# Editing a nanobody against a Nitrososphaera winged helix-turn-helix regulator

The target is a winged helix-turn-helix transcriptional regulator from Nitrososphaera, possibly one domain of it.

Target sequence: MKRDRRNFYPSLRVISKILRILLENPTITRTDLCQKAGLNYSRFLNHLDWLGQKGIIELKLDSCRVVVTLTKNGREFTMMLNQNNIR

Starting nanobody, numbered sequentially along the chain: QVQLQESGGGLVQPGGSLRLSCAASGTDLSLSGNGWYRQAPGKERELVASIFRGDVILYAESVEGRFTISRDNVKNTLYLQMNSLKPEDTAMYYCRDGLSGSWGQGTQVTVSS

This is the structural model for those sequences.
């Protein structure tokens, strides 16, 4: 685990949780997103970096603050992940 | 109309390998995201691996490093290479096409001594 610092691999559960929060909160700061996800900040930032690198999220300026938002590809990806459950 | 046919399951010893295939007709797997899911007796169906636009790939933590999802767009077939299999991987495995929302009928994987 510590030996994988050079190669980050995201957790599906964490990615899914972050994306659900972003779908429900289109204008949210990184700090608020991290708090809602209930994650350690370092782990959260690694997942955000991965999401940004894959073009799923982007950072935007909204009224003097920087918010996290889903890209068009990010919304499609989130909807695909959410379509898989019936009880 | 849309049909997904899984194959490649079977009985294997711990540490063994299997390669699952999901041949699709009536849909084009390359137009959306696809995934492999599994359901063990008495448990809910869970996502094991997903591939979106060919370059966004995610795995469940329990299979990371052991399983590899891939897709052959010419054959319209989704694959799951499963290595280092464990008894807890025993389940019915299903593929799903995100565009159609369709499921296959499943293929059984049993990992036992």

All structures and effects here come from comparing computed models, and none has been measured.

## Step 1: S50T, F52A, R96Y

With S50T and F52A in CDR2 and R96Y in CDR3, predicted binding is essentially unchanged. The binder's Phe52 lies against the target's Glu76, Phe77 and Met80, while the much smaller alanine reaches only Phe77. Thr50 settles against target Met80, which serine only grazes. Tyr96 stays beside target Gln83 but lacks arginine's hydrogen bond to its backbone. Gains and losses may cancel, and the starting design remains the running best.

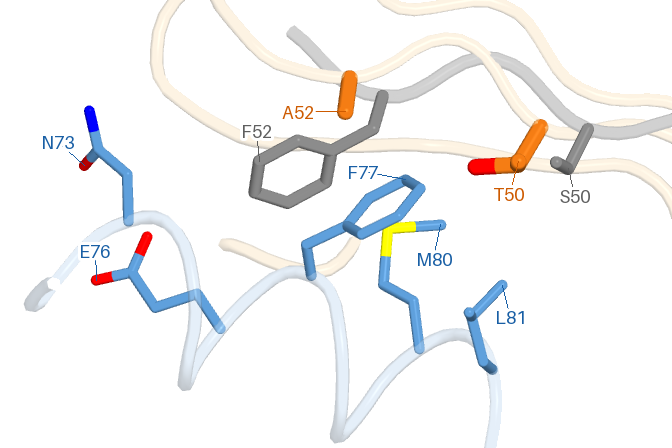
F52A and S50T near target Glu76, Phe77 and Met80, with old side chains in gray, new ones in orange and target residues in blue. The close-ups each come from a single predicted structure, whose polar contacts are dashed; the discussion ignores those that don't recur across predictions.

## Step 2: G33F, V56I

Computed binding goes up with G33F in CDR1 and V56I in CDR2. Glycine has no side chain to offer, whereas Phe33 rests against the target's Phe77, Met80, Leu81 and Asn84. Covering this mostly greasy patch plausibly helps, though the edits are not separated. The binder's Ile56 keeps target Phe77 and trades Trp50 and Lys54 for the target's own Ile56. Both edits enter the running best.

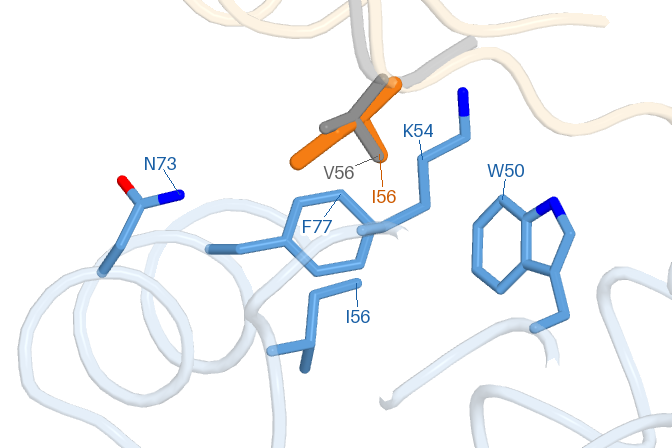
V56I with target Trp50, Lys54, Ile56 and Phe77.

## Step 3: G54T, L58I, R96W

Combining G54T and L58I in CDR2 with R96W sends computed binding sharply down. The model cannot place the nanobody reliably, so there are no new contacts to read. In the running best, Leu58 nestles among the target's Pro10, Leu12, Ile15, Trp50 and Phe77, and Arg96 hydrogen-bonds to target Asn84. Disturbing either could matter, but no single edit can be blamed.

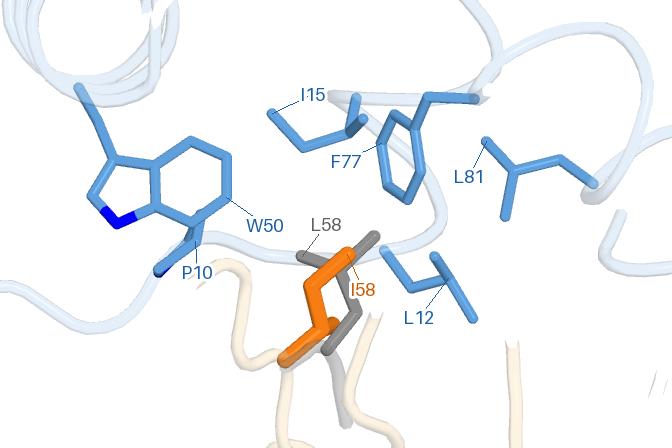
L58I among target Pro10, Leu12, Ile15, Trp50 and Phe77.

## Step 4: I56K, Y59V, L99M

Predicted binding is greatly reduced by I56K and Y59V in CDR2 plus L99M in CDR3, and the pose becomes uncertain. The binder's Tyr59 and Leu99 only brush the target, but its Ile56 sits against target Ile56 and Phe77. Lysine may be a poor fit there, since burying a charge is costly.

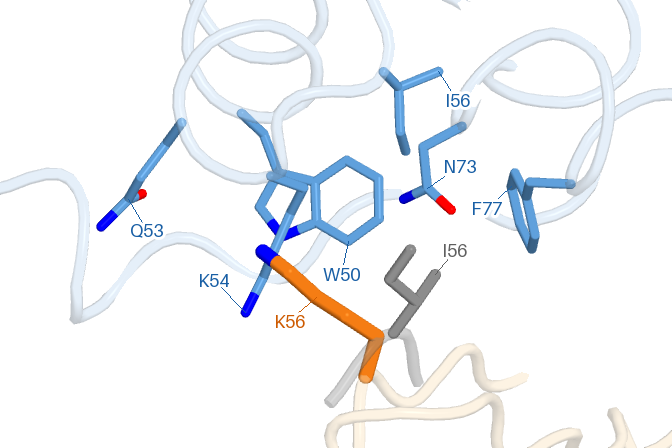
I56K near target Lys54, Ile56 and Phe77, with the variant laid onto the earlier design's pose.

## Step 5: L58G, R96F

L58G and R96F bring a steep drop in computed binding, with no dependable docking. Glycine removes the binder side chain that fills the hydrophobic patch around target Leu12, Trp50 and Phe77, and it loosens the backbone. Phenylalanine cannot replace Arg96's hydrogen bond to target Asn84. Either loss could contribute.

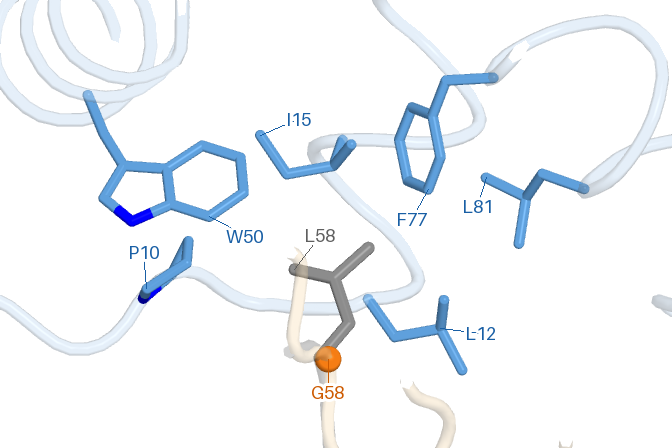
L58G near target Leu12, Trp50 and Phe77, with the variant overlaid on the earlier pose.

## Step 6: L31M, F52L, L58I

L31M in CDR1, F52L and L58I together leave predicted binding greatly improved. The nanobody shifts on the target. Ile58 keeps target Trp50 and Phe77 but leaves Pro10, Leu12 and Ile15 for target Ile56. Leu52 touches target Asn73 and Phe77, giving up phenylalanine's contacts with Glu76 and Met80. Position 31 makes no lasting contact before or after.

The binder's Phe33 now lies over target Glu76, Met79 and Met80, and framework Tyr37 meets Met80 and hydrogen-bonds to its backbone. Since L58I was also in step 3, its value seems to depend on its company: perhaps the smaller residue at 52 lets the whole face reseat. All three edits join the running best.

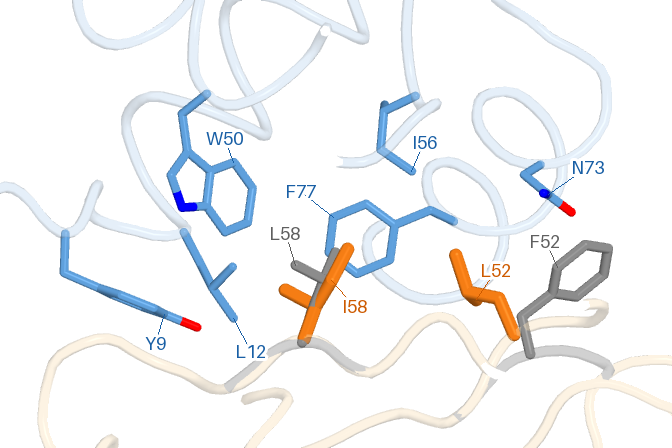
L58I and F52L near target Trp50, Ile56, Asn73 and Phe77, with the old binder laid onto the new pose.

## Step 7: F33G, I56T, I58L

Under F33G, I56T and I58L, computed binding goes far down. Gly33 makes a backbone hydrogen bond to target Glu76, probably poor compensation for a ring covering Met79 and Met80. Thr56 only skims target Asn73, which isoleucine contacts, and Leu58 swaps target Ile56 for Lys54. The backbone hydrogen bond from binder Ile57 to target Lys54 also disappears.

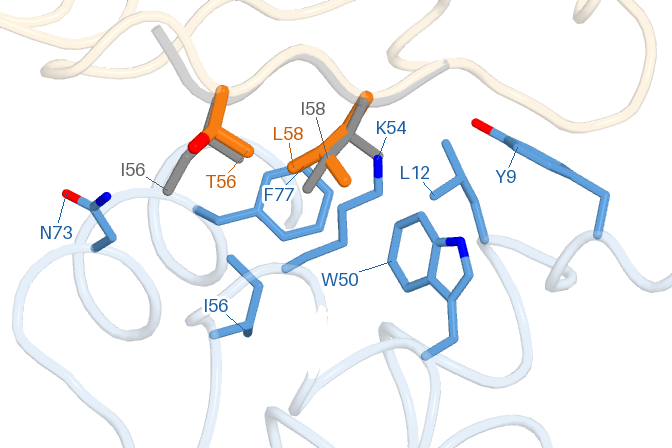
I58L and I56T beside target Trp50, Lys54, Ile56, Asn73 and Phe77.

## Step 8: S50P, I57F

Two CDR2 edits, S50P and I57F, leave predicted binding much reduced. Pro50 presses more closely on target Phe77 and Met80 than serine does, but Phe57 loses the backbone hydrogen bond to target Lys54 and finds no stable contact. The binder's Leu47 also leaves target Phe77, and Ala60 leaves Leu12. A local gain may come at the cost of seating the neighboring strands.

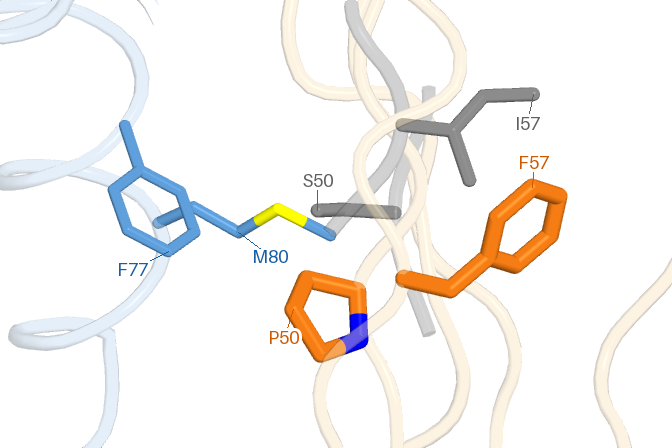
S50P and I57F with target Phe77 and Met80.

## Step 9: R53Y, I58L, G101Y

Computed binding falls steeply with R53Y and I58L in CDR2 and G101Y in CDR3. No reliable complex emerges. The binder's Arg53 forms a salt bridge with target Glu76, despite the like charge of nearby Lys72, and neutral tyrosine cannot reproduce it. Leucine also changes the shape facing target Trp50 and Phe77, while Gly101 has no regular contact to lose.

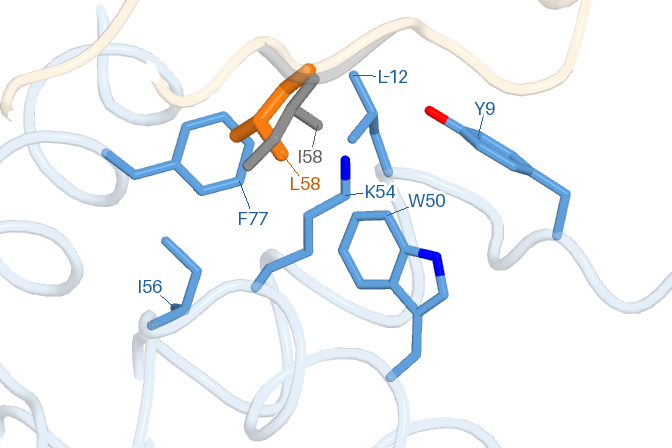
I58L near target Trp50, Ile56 and Phe77, with the variant superposed on the earlier pose.

## Step 10: I56W, I58L

Pairing I56W with I58L greatly reduces predicted binding and leaves the placement unresolved. The binder's Ile56 sits against target Asn73, where a bulky tryptophan might not fit. Leucine at 58 may also be responsible, as it branches farther from the backbone than isoleucine and fills space differently.

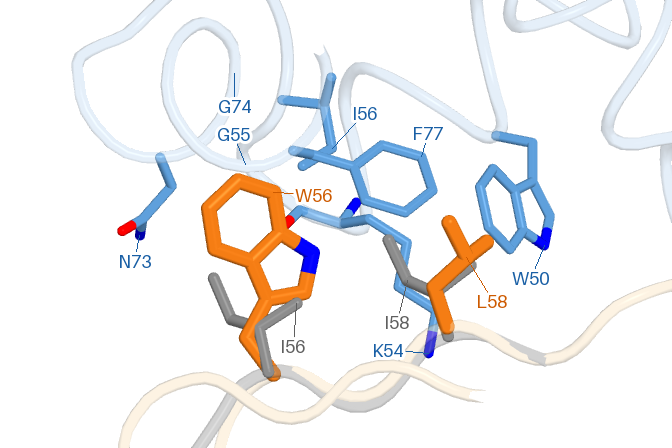
I56W and I58L near target Trp50, Lys54, Asn73 and Phe77, with the variant laid onto the earlier pose.

## Step 11: L52V, I58Y

With L52V and I58Y, computed binding goes down heavily, and the model settles on no trustworthy arrangement. Both binder positions touch target Phe77 in the running best. Valine shortens the reach of one, while tyrosine adds a large ring and a hydroxyl at the other, so the fit around Phe77 may suffer from both sides.

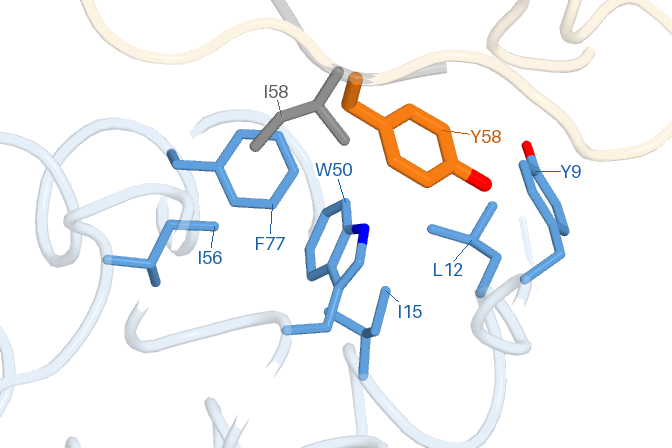
I58Y with target Leu12, Trp50, Ile56 and Phe77.

## Step 12: R53K, I56V

Predicted binding is about the same after R53K and I56V. Lys53 keeps the positive charge and the contact with target Glu76. The salt bridge is no longer seen, but the residue's backbone hydrogen-bonds to target Asn73 and Glu76. Val56 only grazes target Lys54 and Asn73. These conservative swaps appear tolerated together, and the running best stays as it is.

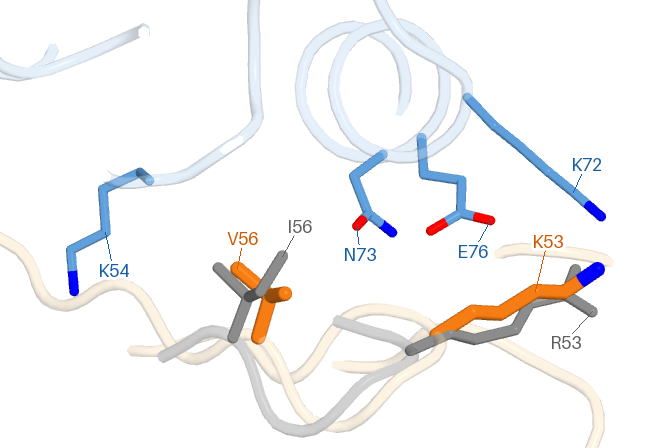
R53K and I56V beside target Lys54, Lys72, Asn73 and Glu76.

## Step 13: I58Q, R96Y

I58Q and R96Y produce a large fall in computed binding, without a credible pose. Glutamine brings a polar amide to where the binder's Ile58 meets target Trp50, Ile56 and Phe77, a surface that offers it few hydrogen-bond partners. That makes it the likelier cause, especially as Tyr96 was part of the neutral step 1, though in a different background.

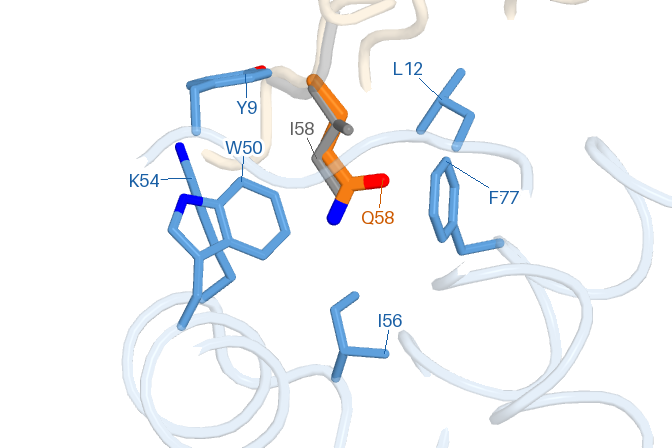
I58Q near target Trp50, Ile56 and Phe77, with the variant overlaid on the earlier pose.

## Step 14: R53G, I58L

Predicted binding is sharply reduced when R53G accompanies I58L. The model is unsure where the nanobody sits. Glycine removes both the charge and the long side chain that lies against target Glu76, and may make CDR2 floppier. Its effect cannot be separated from reshaping the binder's contact with target Trp50 and Phe77.

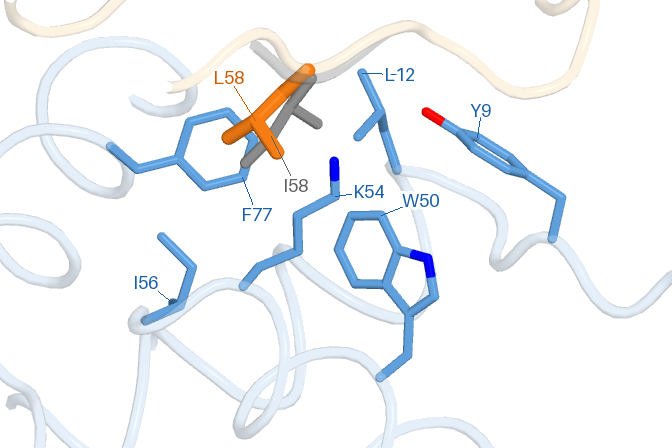
I58L beside target Trp50, Lys54, Ile56 and Phe77, with the variant placed on the earlier pose.

## Step 15: R53Y, R96I

For R53Y with R96I, computed binding goes down a long way. Tyr53 makes a backbone hydrogen bond to target Asn73 but loses both the salt bridge and the packing against Glu76. Ile96 still touches target Gln83, yet the binder's framework residues Tyr37 and Arg45 lose their hold on it. The interface seems to loosen at two separate places, even with Ile58 intact.

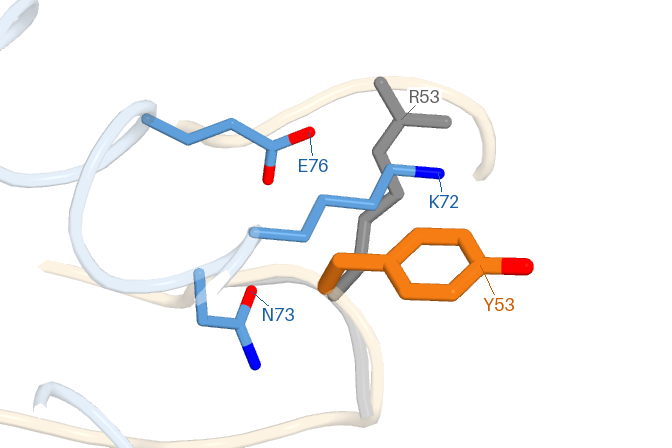
R53Y with target Lys72, Asn73 and Glu76.

## Step 16: F33V, I58L

F33V and I58L reduce predicted binding by a wide margin, and no convincing complex forms in the model. Valine is hydrophobic but probably too short to span target Glu76, Met79 and Met80 as the binder's Phe33 does. The recurring leucine at 58 is an equally plausible cause.

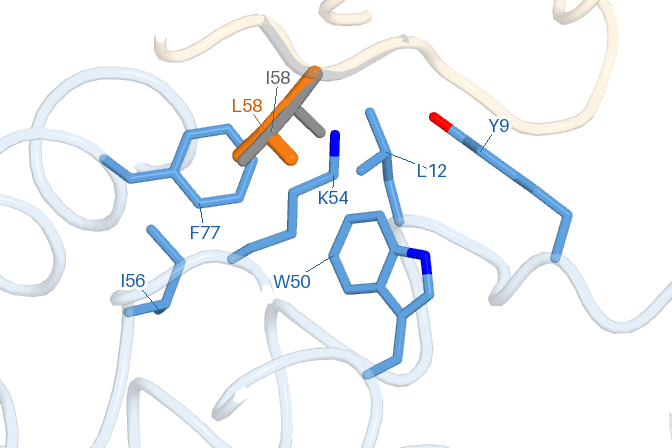
I58L near target Leu12, Trp50 and Phe77, with the variant superposed on the earlier pose.

## Step 17: S50P, I58L, R96H

Computed binding goes down with S50P, I58L and R96H. The pose shifts, and Leu58 sits against target Tyr9, Pro10, Leu12 and Trp50, away from Ile56 and Phe77. Pro50 contacts target Phe77 and Met80, and His96 stays by Gln83, but the binder's Arg45 loses Gln83 and Leu47 loses Phe77. Leucine's position recalls the starting design, hinting that residue 58 helps set how the nanobody docks.

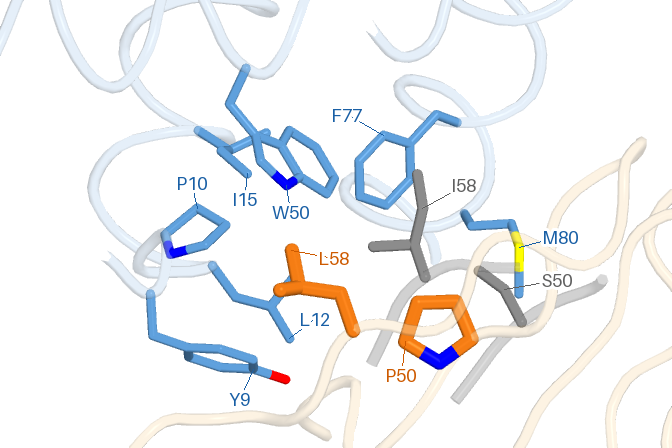
I58L and S50P with target Tyr9, Pro10, Leu12, Trp50, Phe77 and Met80.

## Step 18: F33S, I58L, S100T

F33S and I58L, joined by S100T in CDR3, leave predicted binding strongly reduced and the docking in doubt. Small, polar serine would likely uncover the target's Met79 and Met80, while leucine again alters the contact at Trp50 and Phe77. The binder's Ser100 has no consistent target contact, so its edit is the least obvious suspect.

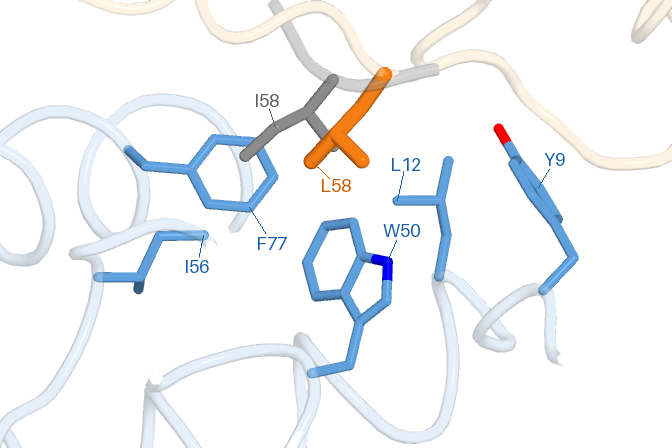
I58L with target Leu12, Trp50, Ile56 and Phe77.

## Step 19: G54T, R96W

With G54T and R96W, predicted binding is improved. The binder's Gly54 makes no lasting contact, whereas Thr54 leans on target Asn73 and hydrogen-bonds to it. Trp96 keeps arginine's contact with target Gln83 and extends to Met79 and Met80, whose flexible, sulfur-containing side chains suit a broad aromatic ring. The framework adjusts too: Leu47 gains a backbone hydrogen bond to target Asn84, while Tyr37 stops packing against Met80.

Both edits are carried into the running best, and their shares of the gain are unknown. Step 3 also combined them with Ile58, but lacked Met31 and Leu52, which shows how much the background can matter.

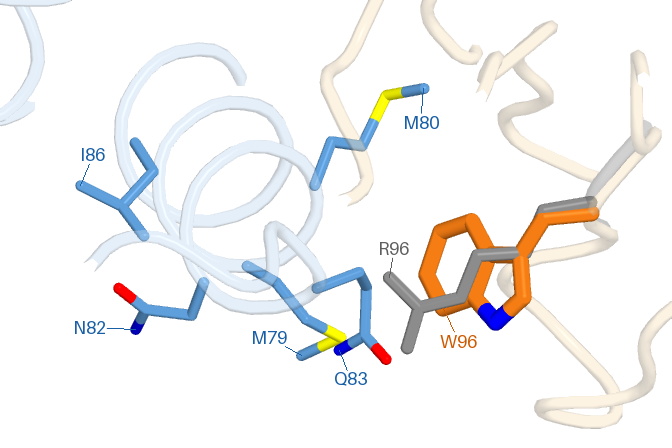
R96W beside target Met79, Met80 and Gln83.

## What this target wants from a binder

The best design overall carries L31M, G33F, F52L, G54T, V56I, L58I and R96W. Its predicted binding is greatly improved over the start, and its modelled interface is confident.

Final sequence: QVQLQESGGGLVQPGGSLRLSCAASGTDLSMSFNGWYRQAPGKERELVASILRTDIIIYAESVEGRFTISRDNVKNTLYLQMNSLKPEDTAMYYCWDGLSGSWGQGTQVTVSS

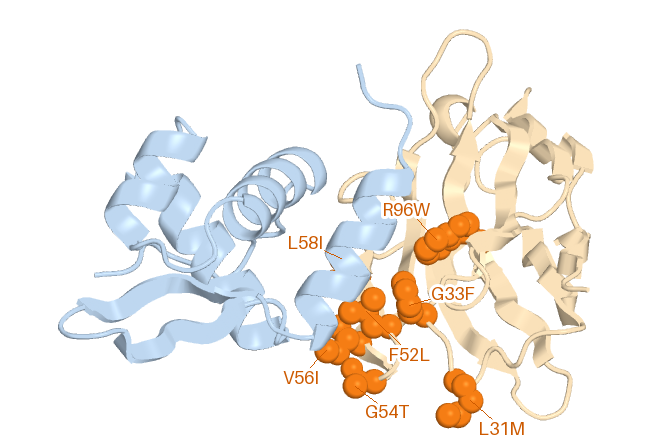
The final complex, with the target in pale blue, the binder in pale orange and side chains that differ from the start as orange spheres.

The predictions favor compact aliphatic side chains around the target's Phe77: binder Leu52, and Ile58, which also reaches target Trp50 and Ile56. Once Leu52 and Ile58 are in place, every variant that replaces Ile58 loses ground, even with leucine, although each carries other edits too. Over target Met79 and Met80, the models favor large aromatics, Phe33 and Trp96.

The polar edge suits a positive residue at binder position 53, beside target Glu76, and a small hydrogen-bonding threonine at 54, beside Asn73. Position 56 accommodates isoleucine or valine, and the backbone of Ile57 bonds to target Lys54.

The binder's framework also carries the modelled interface. Tyr37, Arg45 and Leu47 hydrogen-bond along the target's stretch from Met80 to Asn85, Glu44 forms a salt bridge with target Arg87, and Ala60, Glu61 and Glu64 meet the loop and helix from target Tyr9 to Leu12.

With the caution that edits always came in groups, the predictions argue against shrinking Phe33, removing the charge at 53, putting lysine or tryptophan at 56, proline at 50, or glycine, glutamine or tyrosine at 58. They also favor retrying a rejected edit once the pose has changed.